Student: The target is the outer membrane lipoprotein carrier protein LolA from Clostridiaceae.

Target sequence: MTRFKKMKSYSCNVEYTIKNPRCTTVQKATLKSEGQGNIELKFDDGRIFKYSNKDIVLSNENTKEKFTLSKEFDKFYKLSFMENIRELLLLNGENMKVIYNKEKSLGYLEIEYQLYDNNKELNKCKLFINTENSIPVEMIIFDDTGEERIKVDYSNFVVSKLVR

Starting minibinder: SSPEEERASLQVQKLVMQDLPDDLVEHVRKVAKKNLEIGRRLVALIKAIRINFGEPVAVLYPKMDLEKVFQRSKKIVEQ

Predicted complex (target, then binder):
């Protein structure tokens, strides 16, 4: 957990598996954080989300359209960011359920924590972290009935520190 | 009703056919009735929110804060 808590900047590939009443869809993106709240999601379909203090700039490489929205409109993608996960783990404190799992020679930390937005569709998270390097592997978000709604698979995770 | 009101109603009807909450649709209609250009920008903003955040997970977003949508659309229109 120490490296996870000290992580100031990073990049990774993310795959979002999203279940809605009609279908399951998969979205692939590159996630980059430069620290200080500057986060970028660049999707394979050309969408680019740039997060800053209170705003998200939405753009698309193919259409040149650009929109600025409050971060409040993102109920979902932000949950996958290390900055948000760290905040939620701090808020949950003693209420987190932590399980150590060992499969073959690899150890995983399974962390289950509550989401606080009173959103029936996004009620609870389960996060899997490789215990040897403290790198997230997968996050699963459940609705209030316990059904999986979103799965986030992390790969090619690179940690860097910003020298200020 | 005026031609401006009819155009705003048609734009709202088009948006409604895309499965938006009724109170959001009504807010858009009221805004467009007062100022058609701001109404059109509000429609464009809501469509961008839907395409980027709502449509992939069509049931993930409960009620939207209609006043926040309105205030954000004013900022975008003024750029």
């Amino acid at each position: 957990m120490t490296r996870f808590k000290k992580m100031k900047s990073y990049s990774c590939n993310v795959e979002y598996t999203i279940k809605n009443p009609r279908c399951t869809t998969v979205q692939k993106a590159t996630l980059k954080s430069e620290g200080q709240g500057n986060i970028e999601l660049k999707f394979d379909d050309g969408r680019i989300f740039k997060y800053s203090n209170k705003d998200i700039v939405l753009s698309n490489e193919n259409t040149k359209e650009k929109f600025t929205l409050s971060k409040e409109f993102d109920k979902f993608y932000k949950l996958s960011f290390m900055e948000n996960i760290r905040e939620l783990l701090l808020l949950n404190g003693e209420n987190m359920k932590v399980i150590y799992n060992k499969e073959k020679s690899l150890g995983y930390l399974e962390i289950e924590y509550q989401l606080y937005d009173n959103n029936k569709e996004l009620n609870k998270c389960k996060l899997f972290i490789n215990t040897e390097n403290s790198i997230p592997v997968e996050m699963i978000i459940f609705d209030d009935t316990g059904e999986e709604r979103i799965k986030v698979d992390y790969s090619n995770f690179v940690v860097s520190k910003l020298v200020r | 009703s005026s031609p401006e009101e009819e155009r705003a109603s048609l734009q709202v009807q088009k948006l409604v056919m895309q499965d938006l909450p009724d109170d959001l649709v009504e807010h858009v209609r009221k805004v467009a009735k007062k100022n058609l250009e701001i109404g059109r920008r509000l429609v464009a903003l809501i469509k961008a929110i839907r395409i980027n955040f709502g449509e992939p997970v069509a049931v993930l977003y409960p009620k939207m804060d209609l006043e926040k949508v309105f205030q954000r659309s004013k900022k975008i229109v003024e750029q």

Tutor: All structures and binding outcomes here are predictions, with no measurements behind them.

Student: The first mutant changes the binder's L to K at position 20, K to Q at 30, I to E at 51 and K to A at 68. What happens?

Tutor: Of these, only K68 in helix 4 has a steady contact, a salt bridge to target E72. Predicted affinity increases greatly, and this becomes the template. The bridge disappears, the binder shifts, and its L45 leaves target L69. Binder Q13 now lies against L69 and hydrogen bonds to the target backbone at T68 and S70. That may explain the gain, though no single substitution can be credited.

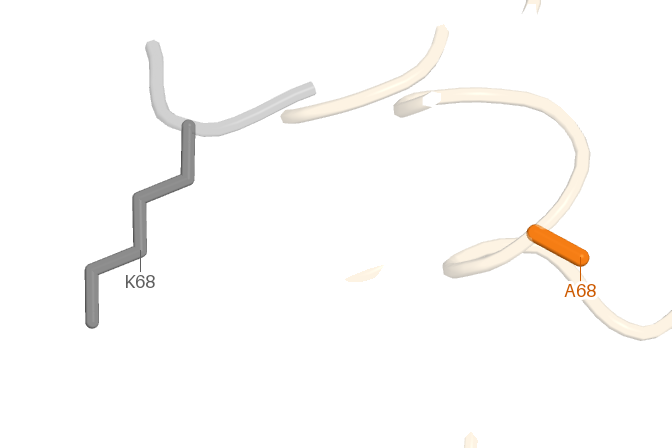
K to A at position 68, with the old side chain gray and the new orange; target residues, blue in close-ups, are too distant to appear here. Each close-up shows one of several predicted models, with close polar atoms joined by dashes; only those that persist from model to model count as bonds in the text.

Student: What about E to K at position 6, R to K at 7, V to I at 16 and N to S at 52?

Tutor: Binder E6 and R7 have no lasting contacts, V16 touches target F73, and N52 rests on target F49 and L58. Predicted affinity is about the same, so the template stays. I16 keeps F73, while the shorter S52 keeps only F49.

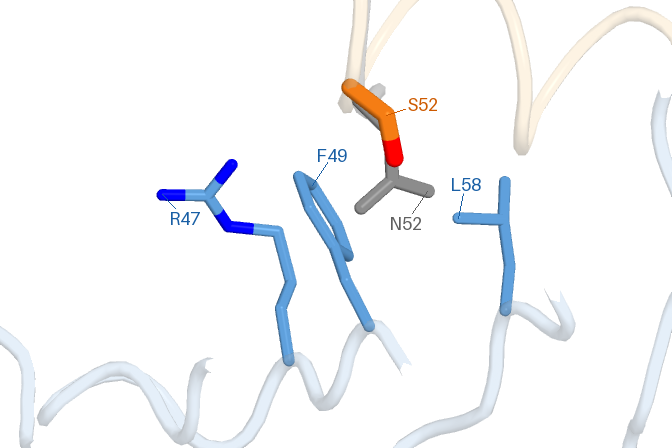
N to S at position 52, with target R47, F49 and L58.

Student: And K to Y at position 63?

Tutor: This loop lysine grazes target E121. Predicted affinity hardly moves, and the template is kept. Tyrosine finds no steady partner, suggesting the lysine's faint contact is worth little.

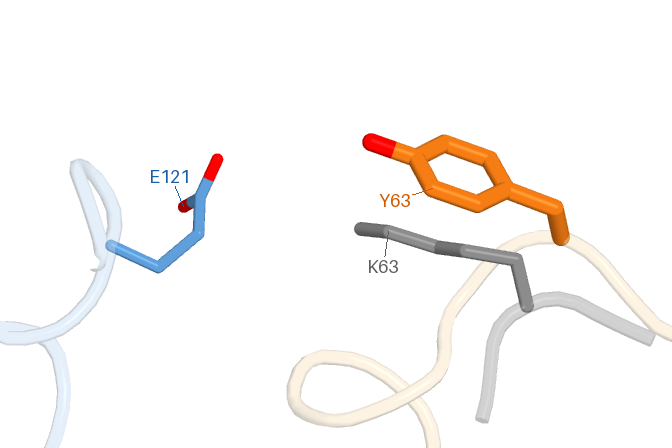
K to Y at position 63, with target E121.

Student: Next come Q to W at position 13, M to W at 17, E to Q at 55 and K to P at 63.

Tutor: In helix 1, Q13 has its backbone bonds and touches target L69 and F73, while M17 meets target E72 and F73. E55 forms a salt bridge with target R22, and K63 brushes target E121. Predicted affinity decreases sharply, and the mutant is dropped. No reliable pose emerges. Two tryptophans may crowd the interface, but the other substitutions could also contribute.

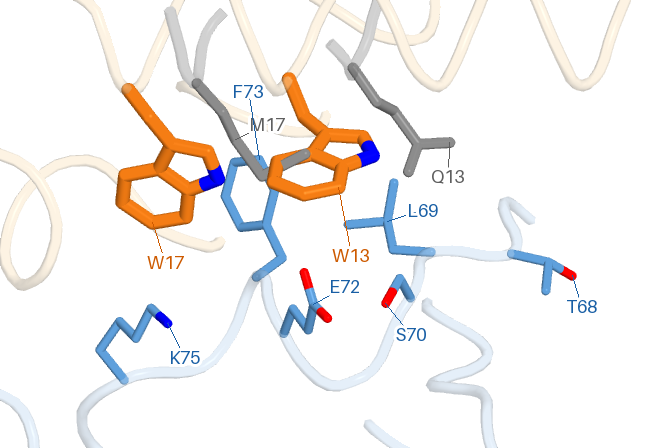
Q to W at position 13 and M to W at 17, with target T68, L69, S70, E72, F73 and K75.

Student: How about Q to R at position 13, R to L at 41, N to D at 52 and Y to R at 61?

Tutor: Q13 and N52 sit as before, R41 skims target K66 and F67, and loop residue Y61 leans on target K75. There is a large decrease in predicted affinity, so the template stands. The binder cannot be placed with confidence, leaving no contacts to show which of the four charge changes matters.

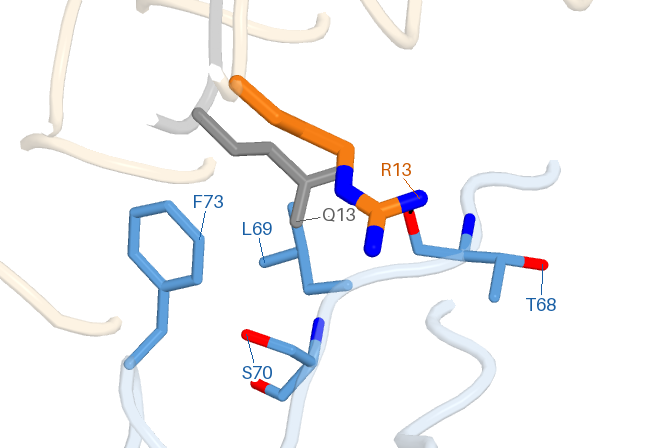
Q to R at position 13, with target T68, L69, S70 and F73.

Student: What do E to Q at position 51 and F to L at 53 do?

Tutor: Both are in helix 3. E51 just reaches target R47, whereas F53 nestles among target F49, L58, L69, F73, D74 and Y77. Predicted affinity decreases greatly, and neither is kept. Q51 still grazes R47, but L53 retains only F73, and binder P56 and V59 lose target T25 and N20. Leucine probably cannot fill this largely hydrophobic pocket as the aromatic ring does, although it is not tested alone.

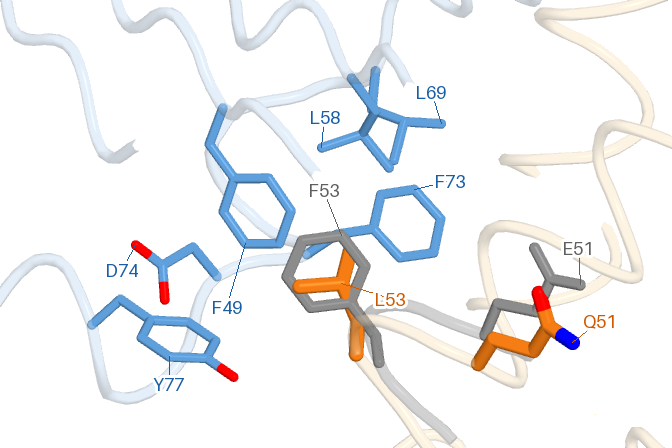
F to L at position 53 and E to Q at 51, with target F49, L58, L69, F73, D74 and Y77.

Student: And E to K at position 6 with Q to E at 13?

Tutor: Only Q13 engages the target, at T68, L69, S70 and F73. Predicted affinity holds roughly level, leaving the template in place. E13 keeps all but the T68 bond, while binder M17 and L60 lose target E72 and E121. Glutamate's similar size and shape likely let it stand in for glutamine.

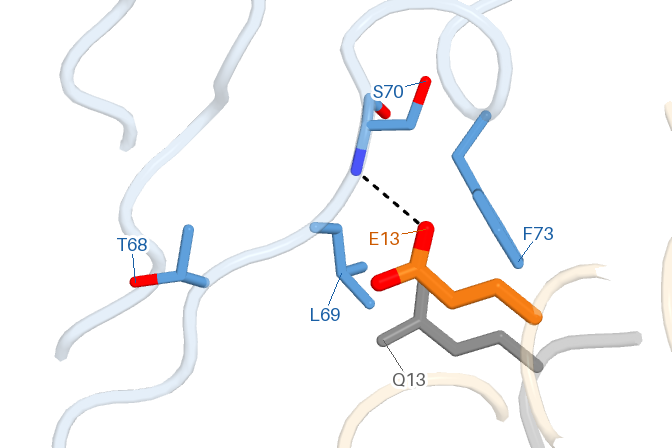
Q to E at position 13, with target T68, L69, S70 and F73.

Student: Take Q to R at position 13, M to F at 17, L to M at 60 and Y to E at 61.

Tutor: Q13 and M17 flank target F73, L60 touches target E121, L122 and I150, and Y61 meets target K75. Predicted affinity decreases, and the mutant is set aside. R13 loses the bond to target S70, F17 keeps methionine's partners, M60 moves to target K75 and N119, and E61 has no steady contact. Binder V59 trades target N20 for L122, and P56 leaves target T25. Several of these losses may share the blame.

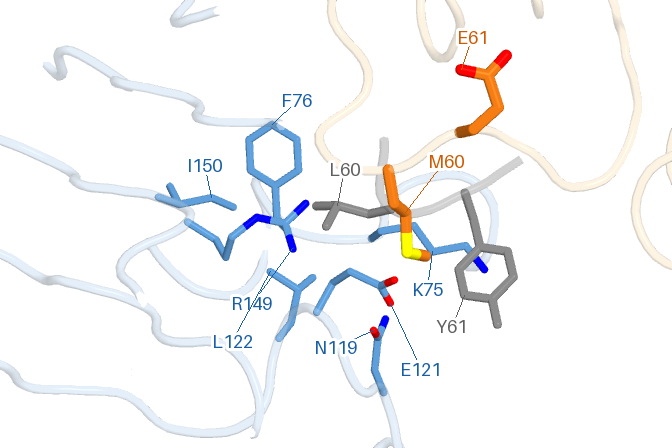
L to M at position 60 and Y to E at 61, with target residues including K75, N119, E121, L122 and I150.

Student: What follows from I to V at position 49 and V to K at 59?

Tutor: In helix 3, I49 sits against target L69 and F73, and V59 against target N20. Predicted affinity is essentially unchanged, and the template remains. V49 keeps both partners, so a slightly smaller branched residue seems sufficient. K59 only brushes target E121.

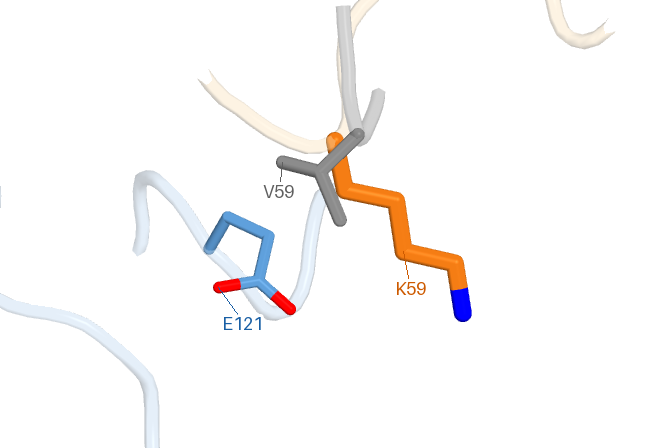
V to K at position 59, with target E121.

Student: And K to E at position 34 with K to R at 63?

Tutor: K34 in helix 2 has no steady contact, and K63 lightly touches target E121. Predicted affinity increases, and both substitutions enter the template. R63 forms a salt bridge with E121, E34 stays uninvolved, and binder P56 loses target T25. Arginine's longer reach and broad charged tip plausibly supply the gain, though its effect is not isolated.

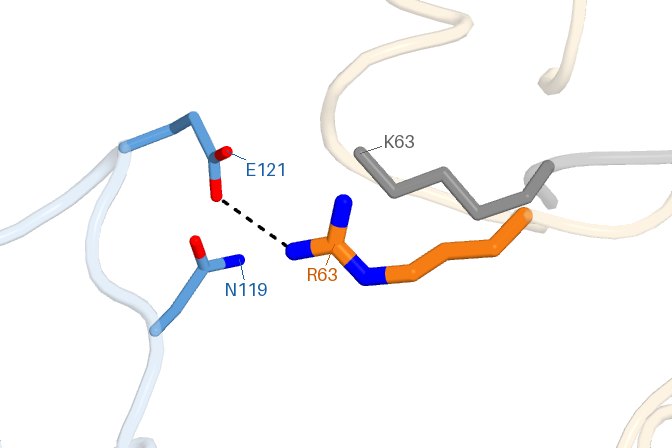
K to R at position 63, with target N119 and E121.

Student: What does Q to S at position 13 do?

Tutor: Q13 still bonds to the target backbone at T68 and S70 and touches L69 and F73. Predicted affinity decreases steeply, so glutamine stays. Serine keeps only F73, apparently too short to reach the backbone. Binder M17 and F53 also lose target E72 and D74, and new contacts from binder R41, N52 and Y61 do not compensate.

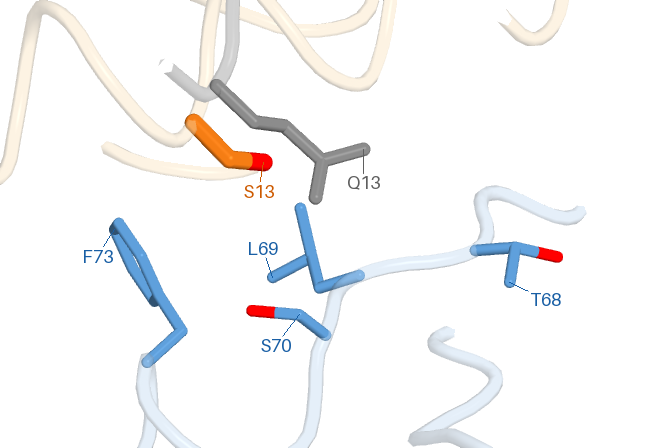
Q to S at position 13, with target T68, L69, S70 and F73.

Student: How does N to V at position 52 fare?

Tutor: In this template, N52 hydrogen bonds to target R47 besides touching F49 and L58. The result is a large decrease in predicted affinity, and asparagine is retained. Valine preserves the packing, but the hydrogen bond is gone. Since serine is tolerated in an earlier combination, polarity may matter here, or valine's branching may sit poorly in the helix.

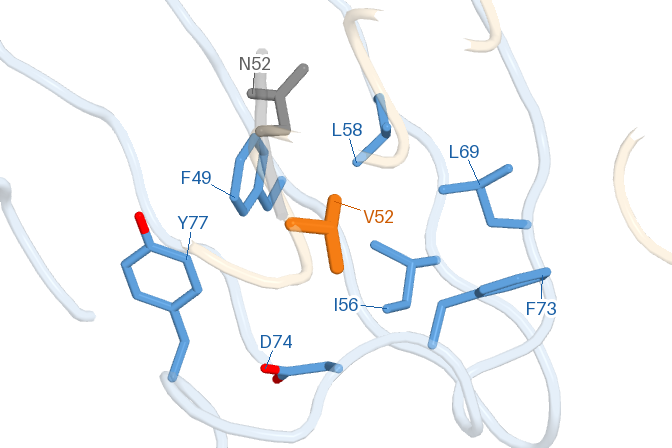
N to V at position 52, with target residues including F49, I56 and L58.

Student: And V to S at position 16?

Tutor: V16 lies against the ring of target F73. Predicted affinity decreases greatly, so valine stays. The mutant has no dependable pose. Given that isoleucine is tolerated earlier, the ring probably needs a hydrophobic neighbor here.

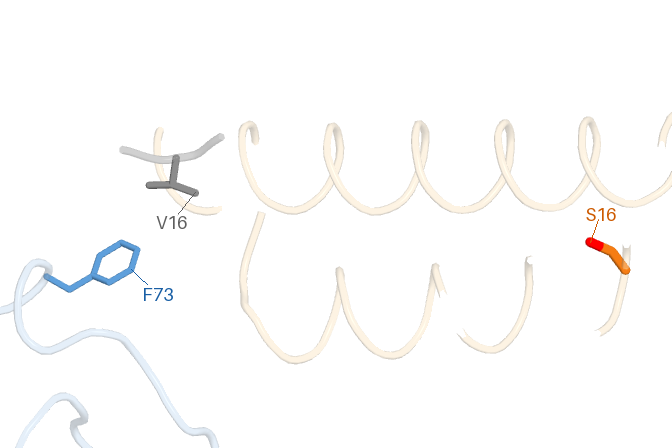
V to S at position 16, with target F73.

Student: What about M to I at position 17 with I to F at 49?

Tutor: M17 touches target E72 and F73, and I49 touches target L69 and F73. Predicted affinity decreases sharply, and neither is adopted. Both new residues keep those partners, and binder E55 even gains a hydrogen bond to target N20, so the contacts do not explain the loss. Phenylalanine may be too bulky, or isoleucine less adaptable than methionine.

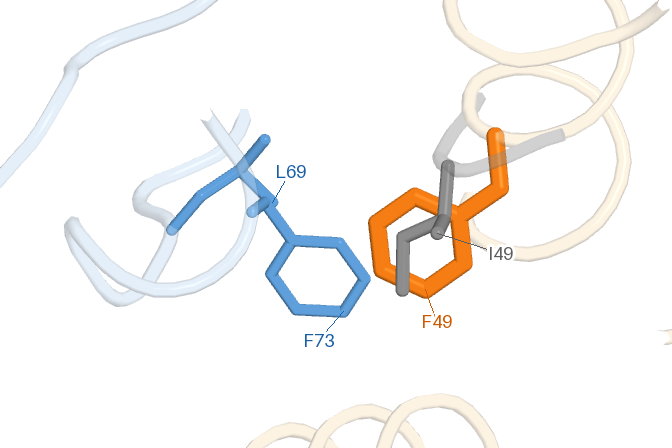
I to F at position 49, with target L69 and F73.

Student: And M to S at position 17?

Tutor: Methionine again starts against target E72 and F73. Predicted affinity decreases, and the template is unchanged. Serine loses E72 and scarcely reaches F73, suggesting that a longer nonpolar side chain helps cover the ring.

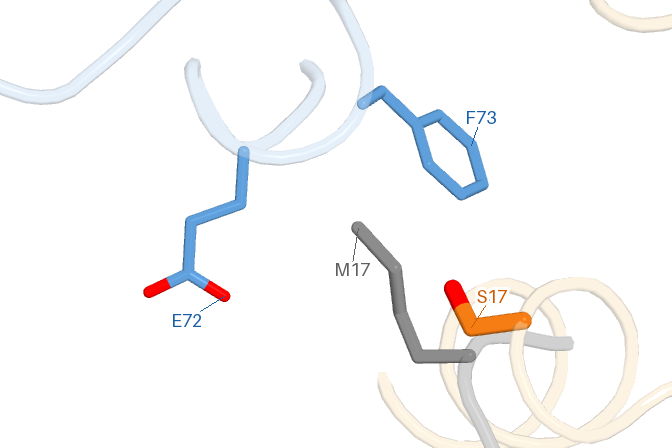
M to S at position 17, with target E72 and F73.

Student: What happens with E to T at position 37?

Tutor: E37, in helix 3, has no stable target contact. Predicted affinity increases greatly, making this the template. T37 has none either, but the pose shifts. Binder N52 gains packing and a backbone hydrogen bond with target R47, and binder E55 swaps its salt bridge to target R22 for a hydrogen bond to N20. Binder Q13 and M17 lose target T68 and E72. The effect seems indirect, and the contacts do not reveal why threonine causes it.

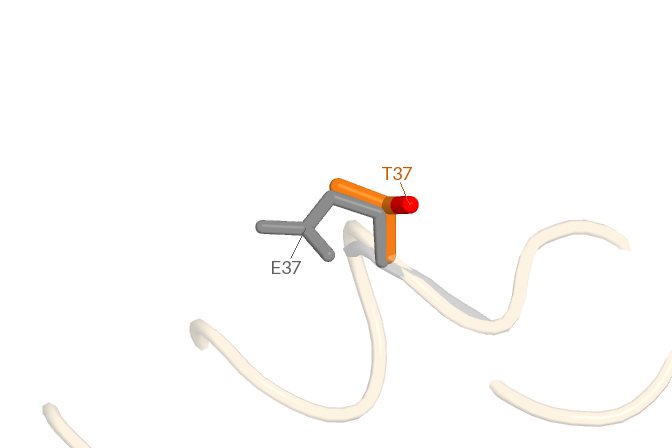
E to T at position 37, with no target residue near enough to draw.

Student: And A to V at position 48?

Tutor: A48, in helix 3, rests on target F67. Predicted affinity shows no real change, so alanine stays. Valine touches the same residue, and its extra bulk appears to fit without adding anything.

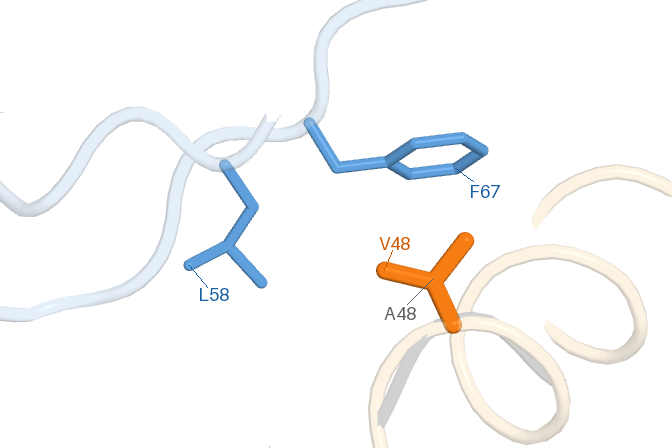
A to V at position 48, with target L58 and F67.

Student: Which design is best overall?

Tutor: The template that gains E to T at position 37, with predicted affinity far above the start and a confidently modelled interface. It also carries K20, Q30, E34, E51, R63 and A68.

Its sequence: SSPEEERASLQVQKLVMQDKPDDLVEHVRQVAKENLTIGRRLVALIKAIRENFGEPVAVLYPRMDLEAVFQRSKKIVEQ

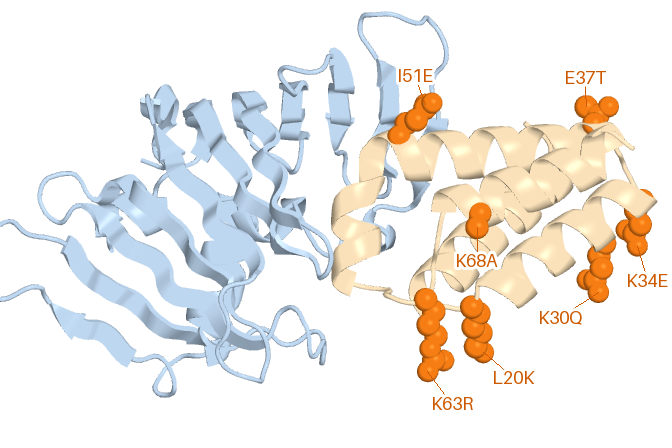
The final complex, with the target pale blue, the binder pale orange and side chains that differ from the start as orange spheres.

Student: What does this target want from a binder?

Tutor: The predictions favor hydrophobic cover over target F73 and its neighbors. On the binder, that means an aromatic F53 filling the pocket, valine or isoleucine at 16 and 49, and methionine at 17, with A44, L45 and a small residue at 48 against target F67. They also favor polar groups with the right reach: glutamine or glutamate at 13 for the target backbone, asparagine at 52 beside target R47, and probably arginine at 63 for target E121. Threonine beats glutamate at 37 despite making no steady contact.

They disfavor serine at binder positions 13, 16 and 17, and valine at 52. Leucine at 53, phenylalanine at 49, tryptophan at 13 or 17 and arginine at 13 also look risky, though each appears only alongside other substitutions.